User: What surface does this minibinder cover on the AroM protein from Clostridia?

Target: MKIGAVTIGQSPRTDVMADMKAILGEEVEVLEAGALDGISMEEIKQMEPAKGDYVLVSRLQNGEFAKFGESFILSRLQDCITRLEHNGAELIMFLCAGSFPDIFQANVPLIYPSKILNGIAKAVSKRSNMILITPDAQQIQQAYDQWGPIMDQVAPIAANPYGSREELVEAAQKAKEIDSDLIVMDCIGYTEEAKKLVRKISGKPVILCRTMLARAVSEWLDA

Starting binder: RPHLSDRSYAILFQILAELDEAGLLHSVEAFRALLDGSGISEEDKAILRRRRYGEIAFFYEFYKNSPDPQRNFRDAMRKAIASR

Folding the sequences together gives this model.
């Protein structure tokens, strides 16, 4: 069984894939492609989000956490999708929690963690409310724009998934003080370890992007 | 359902082609400047401003080398605007 994984940054995402393969199983072959594969750091620096562009975030191969304007990224994602399909991917999953417009062309299923997270949060929240842990303060307004039509109340908290443990502890402490049904950790970069920490400190149910994506894909494949 | 006039689509395509020729297709600021100064109606400008620019630039870039690029771009954009 061969599936594709596409990132808005650089492939491979071995940090992400190690956790996800534990759920998908070793018999699933994952082909990876990144929108910034083969692009120099000098070129990447020219892709910073301009005012009015939708902000995407990714960890790069050098370990840096970087922000990108989606206008530089979408056509490159399409090229990745086309290559993954031609290489035999039977479905393609996004290793990014970004809320993408419905523009991509493929003859195989495209699996978006943003849509999965939207659906599960809406389904399980009794009071139509949630806390959203998002990677960067610059994404807070677009989080309101994305989640506002779906949930009656959304409380975004910024915490860098690759930052200090103390930053995540602080986010979890803020989340503890908010009366809400659940927490969504809205980035592929948050780990299972981060989820456990946030759940322990906040006392609230936590939905994690990385593992929820892997479980949904695993369910799809067990036909 | 929101829609743009055919004249607005023609002007929009010309703006994107001009940006592409200048190496500015991925500049949201350059697009906004040309849009604001264009002959597109204020109603149609408002519809376009609600779209993320990356989507508009994507459809132009995807179809610009197709056999009928203006029509293909218009049809893709029209479907996207209508679909919500």
């Amino acid at each position: 069984m061969k599936i594709g994984a596409v990132t808005i940054g650089q492939s491979p995402r071995t940090d992400v894939m190690a956790d996800m393969k534990a759920i998908l199983g070793e018999e699933v072959e994952v082909l990876e492609a990144g929108a910034l594969d083969g692009i120099s750091m000098e070129e990447i620096k020219q892709m910073e989000p301009a005012k009015g562009d939708y902000v995407l975030v990714s960890r790069l191969q050098n370990g840096e956490f970087a922000k990108f304007g989606e206008s530089f990224i979408l056509s490159r994602l399409q090229d990745c999708i086309t290559r993954l399909e031609h290489n035999g991917a039977e479905l393609i999953m996004f290793l990014c929690a970004g809320s993408f417009p419905d523009i991509f062309q493929a003859n195989v299923p495209l699996i978006y963690p943003s849509k999965i997270l939207n659906g599960i949060a809406k389904a399980v929240s009794k009071r139509s409310n949630m806390i959203l842990i998002t990677p960067d303060a610059q994404q807070i307004q677009q989080a309101y724009d994305q989640w506002g039509p779906i949930m009656d109340q959304v409380a975004p908290i910024a915490a860098n998934p690759y930052g200090s443990r103390e930053e995540l502890v602080e986010a979890a402490q803020k989340a503890k003080e908010i009366d809400s049904d659940l927490i969504v950790m809205d980035c592929i970069g948050y780990t299972e370890e981060a989820k456990k920490l946030v759940r322990k400190i906040s006392g609230k149910p936590v939905i994690l992007c990385r593992t929820m994506l892997a479980r949904a894909v695993s369910e799809w494949l067990d036909a | 359902r929101p829609h743009l006039s055919d004249r607005s689509y023609a002007i929009l395509f010309q703006i994107l082609a001009e940006l592409d020729e200048a190496g500015l297709l991925h500049s949201v600021e350059a697009f906004r400047a040309l849009l604001d100064g264009s002959g597109i109606s204020e109603e149609d400008k408002a519809i376009l401003r609600r779209r993320r620019y990356g989507e508009i630039a994507f459809f132009y870039e995807f179809y610009k080398n197709s056999p009928d690029p203006q029509r293909n771009f218009r049809d893709a954009m029209r479907k996207a605007i209508a679909s919500r």

Advisor: It covers a helical stretch of the target, including E70, S71, L74 and S75, and the loops around D53 and I103. All structures and outcomes here are computed predictions of binding, with nothing measured.

User: What do the binder mutations Y53F and A57V do?

Advisor: They are predicted to improve binding, and both carry forward. In binder helix 4, F53 rests against target S71, which the tyrosine only grazed, and V57 just reaches that serine. Binder H26 loses a backbone hydrogen bond to it. Removing the hydroxyl may let the ring settle closer, but neither mutation is isolated here.

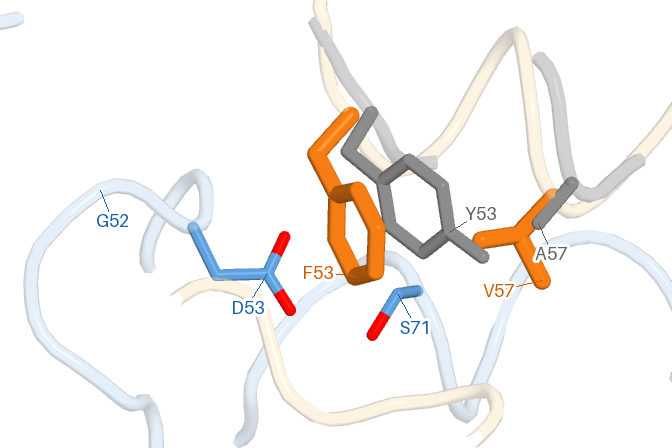
Y53F and A57V near target S71, with old side chains gray, new ones orange and target residues blue. Only one of the repeated predictions is pictured each time, with dashes for its possible hydrogen bonds; the text goes by what most predictions agree on, which may be fewer bonds.

User: And R32I, F53V, E55R and F58E?

Advisor: The modelled interface deteriorates sharply, leaving no reliable placement. Binder F58 lay among target L74, I103 and F104, where a charged glutamate would probably be costly. E55R also reverses a charge beside target P101, so the blame may be shared.

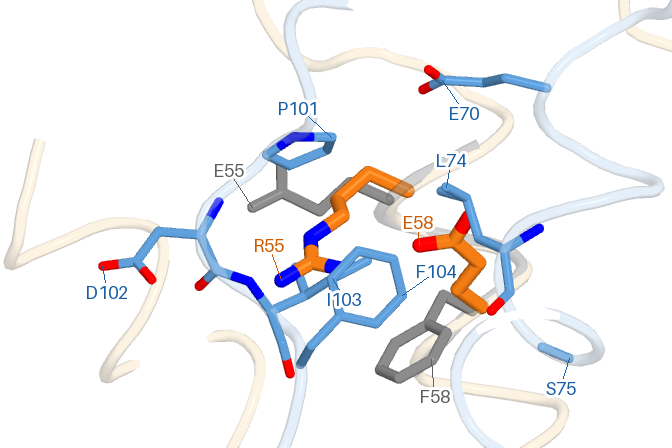
F58E and E55R, overlaid on the earlier pose, near target L74, P101 and I103.

User: What about R52P with V57H?

Advisor: This pair is predicted to destabilize the complex greatly, and its geometry becomes uncertain. Binder loop residue R52 formed a salt bridge with target E70 and a hydrogen bond to the target's S99 backbone. Proline can supply neither, though the bulkier H57 may also matter.

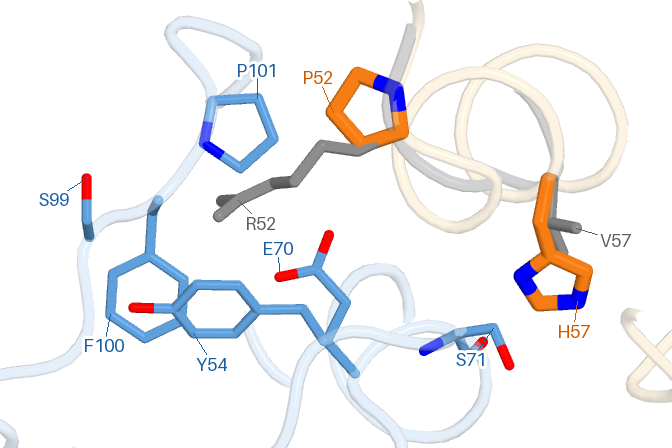
R52P and V57H, overlaid on the earlier pose, near target E70, S71 and S99.

User: G54R on its own?

Advisor: The modelled interaction gets far weaker, with no dependable pose. Binder G54, in helix 4, lies close to target D53, E70, S71 and L74. Glycine has no side chain, and there is probably no room for arginine.

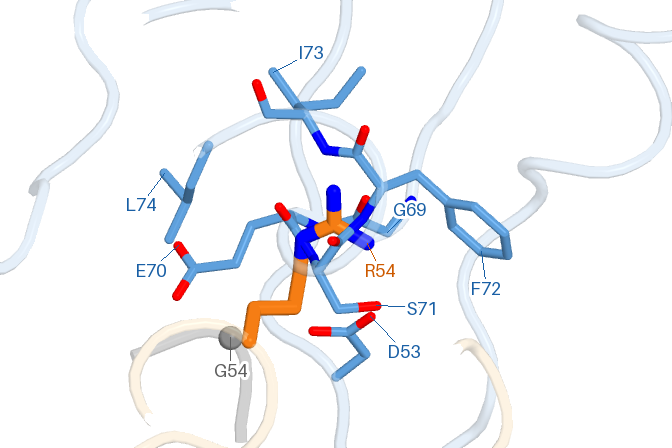
G54R, overlaid on the earlier pose, among target D53, E70, S71 and L74.

User: How does F62Q fare?

Advisor: The modelled interface improves, making this the best design so far. Binder F62 leaned on target Q78 and Q105, whereas glutamine only brushes target S75 and Q78. A polar side chain may suit these polar neighbours, but the lighter contacts alone do not explain the gain.

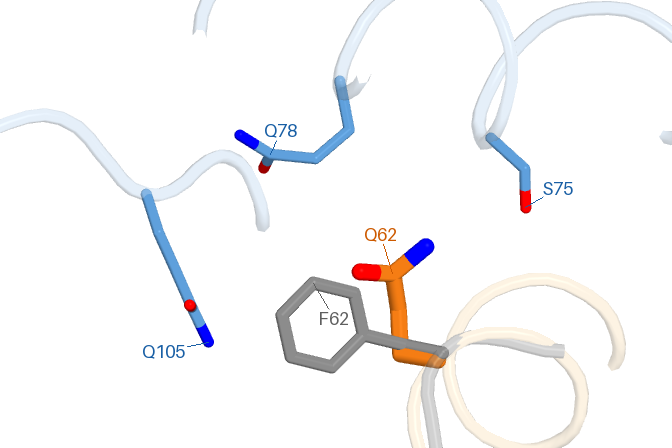
F62Q beside target S75, Q78 and Q105.

User: What happens with R52F and F53T?

Advisor: They are predicted to impair binding severely, and the binder cannot be placed with confidence. Phenylalanine cannot replace the salt bridge to target E70, and threonine removes the ring that lay against target S71. Either loss could contribute.

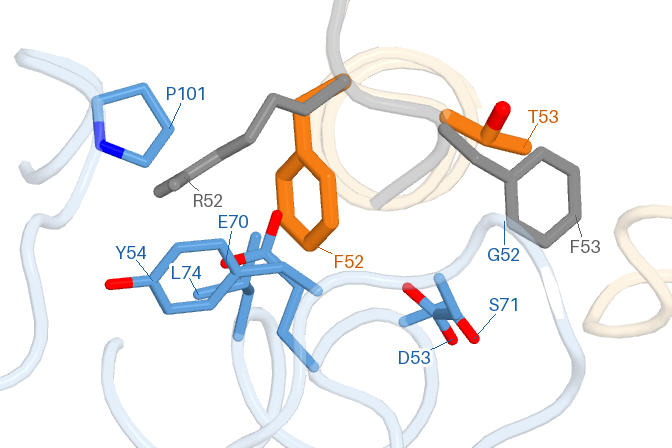
R52F and F53T, overlaid on the earlier pose, near target Y54, E70 and S71.

User: And R52F with F53N, V57Q and E61Q?

Advisor: Again the modelled interaction is much weaker, with no trustworthy arrangement. The same arginine and ring disappear, and binder E61, which hydrogen bonded to target S75, loses its charge. The individual effects cannot be separated.

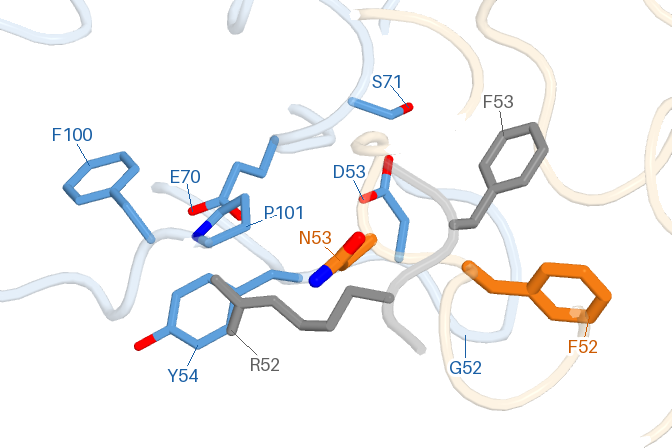
R52F and F53N near target Y54, E70 and S71.

User: What about H26L, V28L, E29Y and F58L?

Advisor: Together they are predicted to destabilize the complex severely, leaving its structure unresolved. Leucine cannot reproduce the hydrogen bond from binder loop residue H26 to the target's S71 backbone. At binder position 58, it may also cover target L74 and I103 less fully than phenylalanine.

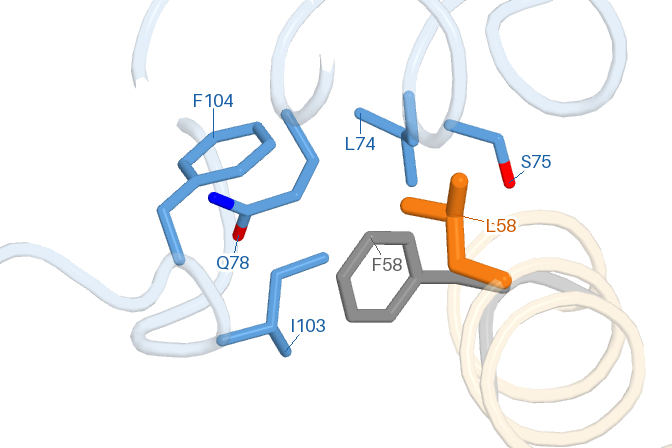
F58L, overlaid on the earlier pose, against target L74, I103 and F104.

User: R32K with G54I?

Advisor: The modelled interface deteriorates greatly, and no clear pose emerges. R32K keeps the charge at a helix 2 position that only skimmed target G52. Crowding by isoleucine near target E70 and S71 seems the likelier cause, consistent with G54R.

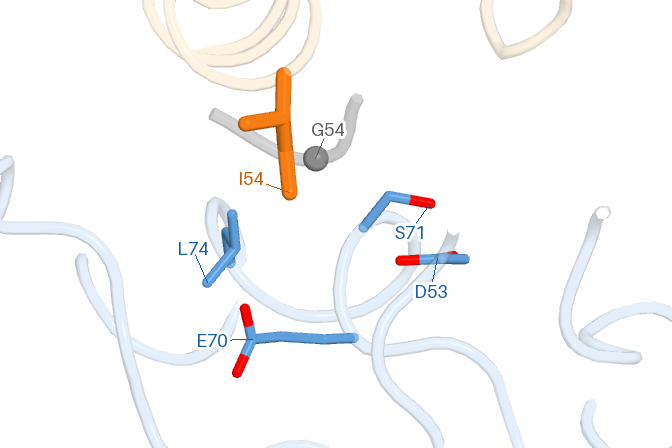
G54I among target D53, E70, S71 and L74.

User: What do R1G, R32L, G37A and F53Y do?

Advisor: They are predicted to impair binding. Binder positions 1 and 37 make no lasting target contact before or after, and position 32 loses its faint touch on target G52. Tyrosine again only grazes target S71, although binder V57 now sits against it. This fits a preference for F53 without proving it.

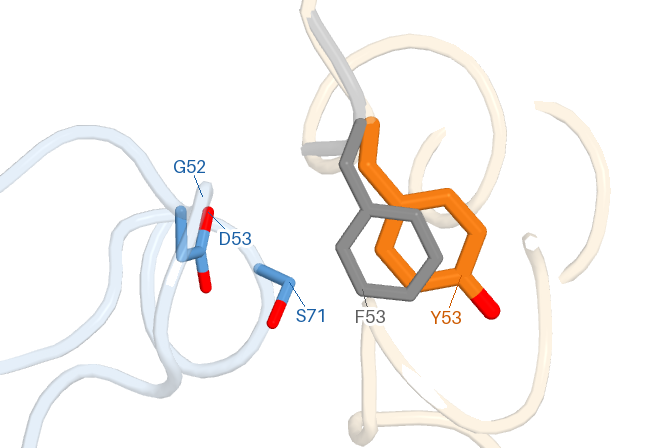
F53Y near target G52, D53 and S71.

User: How about H26N and Q62T?

Advisor: The modelled interaction gets much weaker. Binder N26 keeps the hydrogen bond to target S71 and the contact with target F72, but T62 no longer reaches the target. Packing also lapses between binder E55 and target I103, and between binder E61 and target S75. These modest changes only partly explain so large a drop.

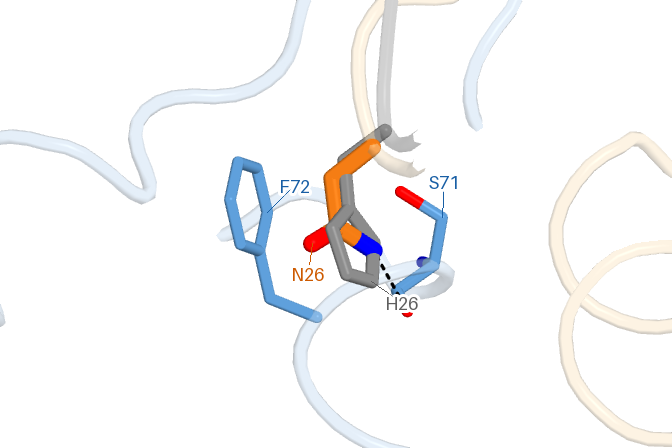
H26N beside target S71 and F72.

User: And H26L with V28I?

Advisor: This design is predicted to impair binding heavily. Binder L26 touches target S71 and F72 but lacks histidine's hydrogen bond, while I28 keeps valine's contacts with target G52 and D53. Binder F58 also loses target F104, and binder E61 no longer nestles against target S75, suggesting a shifted fit.

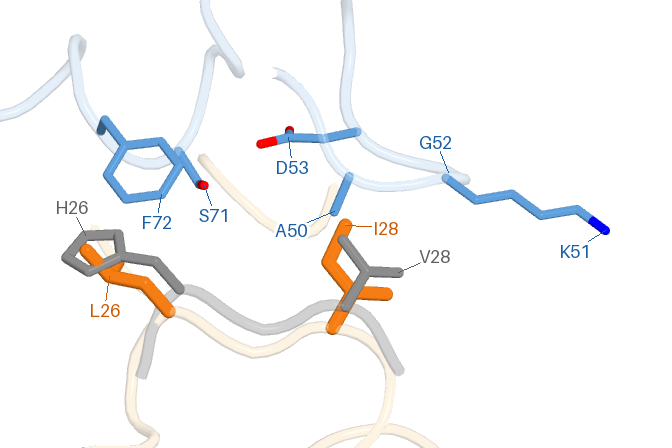
V28I and H26L near target G52, D53, S71 and F72.

User: What comes of E29L and F59P?

Advisor: The modelled interface deteriorates drastically, with no credible placement. Binder E29 had no consistent target contact, whereas F59 lay against target I103. Proline removes that ring and probably distorts helix 4, making it the stronger suspect.

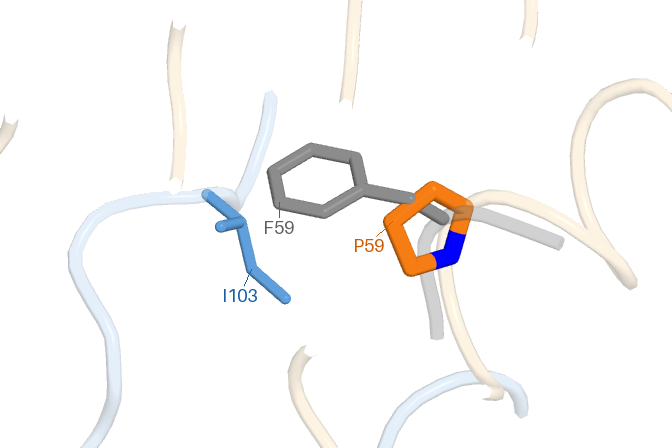
F59P beside target I103.

User: F58L together with Y63A?

Advisor: The pair is predicted to destabilize the complex greatly, and the pose is left in doubt. Alanine cannot make binder Y63's hydrogen bond to target Q105, and leucine offers less surface to the target's hydrophobic patch. Neither design containing F58L isolates its effect.

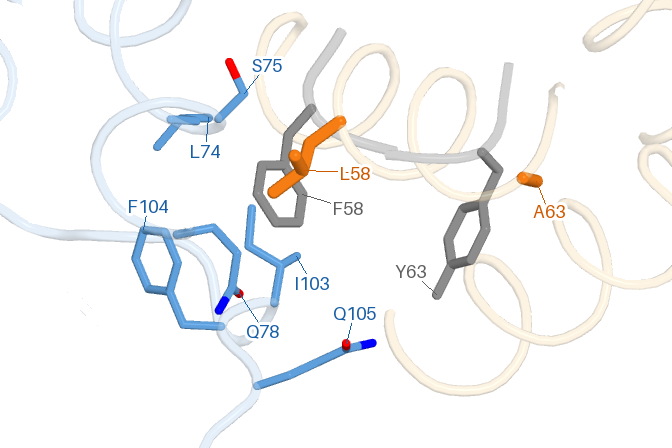
F58L and Y63A near target L74, I103, F104 and Q105.

User: What about H26E, V28H, F53Y and Y63N?

Advisor: The modelled interaction becomes far weaker, without a settled pose. Histidine may be too bulky where valine met target G52 and D53. However, the other mutations alter the binder's partners for target S71, F72 and Q105, so no single cause stands out.

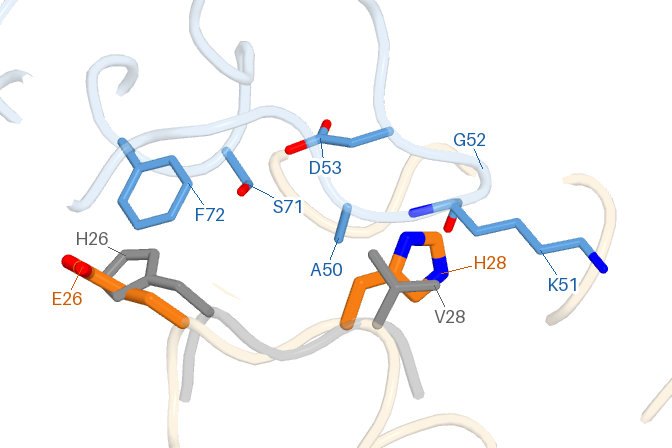
V28H and H26E near target G52, D53, S71 and F72.

User: And S27N, V28A, E61D and Q62R?

Advisor: These are predicted to stabilize the complex, and all enter the best design so far. Binder A28 keeps its contacts with target G52 and D53, and N27 just reaches target A50. Binder E29, F53 and V57 gain packing against target K51, D53 and S71, respectively. In exchange, binder D61 lacks the hydrogen bond to target S75, and binder F58 loses target F104, while R62 only skims target Q78. The smaller alanine may let helix 2 approach the target loop, though the credit belongs to the set.

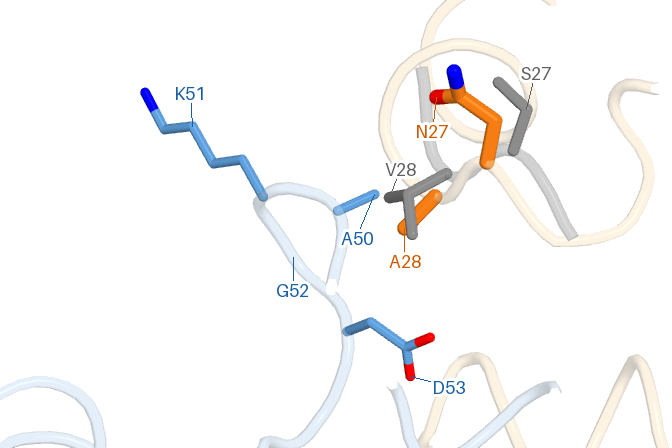
V28A and S27N along target A50, K51, G52 and D53.

User: What do A28I and R62V do?

Advisor: The modelled interface deteriorates steeply. Binder I28 keeps target G52 but loses D53, and V62 makes no lasting contact. Binder E29 and F53 part from target K51 and D53, although binder F58 regains target F104. Isoleucine may hold helix 2 away from the loop, but R62V could contribute.

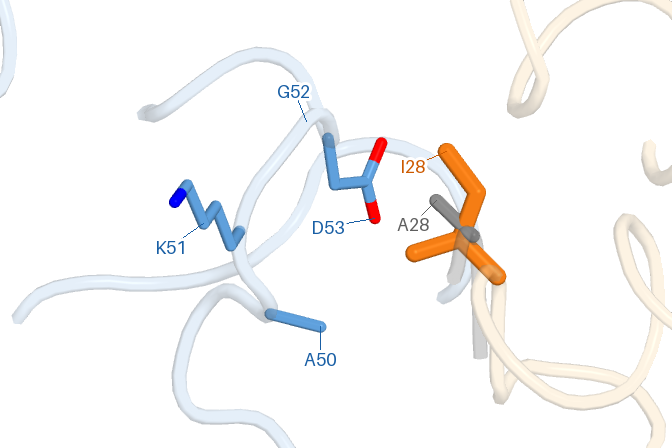
A28I beside target K51, G52 and D53.

User: Which design is best overall?

Advisor: It is the one carrying S27N, V28A, Y53F, A57V, E61D and F62R relative to the start. Its modelled interaction is far stronger than the starting binder's, and its interface is confidently predicted.

Final binder: RPHLSDRSYAILFQILAELDEAGLLHNAEAFRALLDGSGISEEDKAILRRRRFGEIVFFYDRYKNSPDPQRNFRDAMRKAIASR

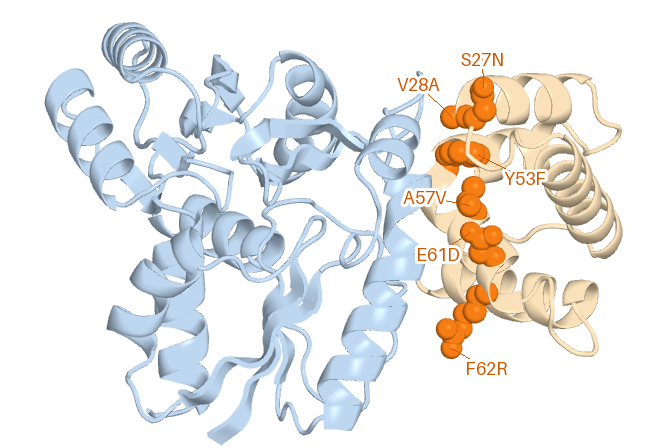
The whole final complex, with the target pale blue, the binder pale orange and side chains that differ from the start as orange spheres.

User: So what does this target want from a binder?

Advisor: The predictions favor arginine at binder position 52, pairing with target E70 and hydrogen bonding to the target's S99 backbone. Along helix 4 they favor F53 and V57 against target S71, glycine at 54, E55 beside target P101, F58 over target L74 and I103, and F59 against that same isoleucine. Elsewhere on the binder they favor H26 beside target F72, a small residue at 28 against target G52 and D53, and a long polar side chain at 62.

They disfavor bulk at binder positions 54 and 28, proline in helix 4, and replacing R52 or F58. Only G54R and F62Q appear as single mutations, so the other preferences are inferences from contacts and combined changes.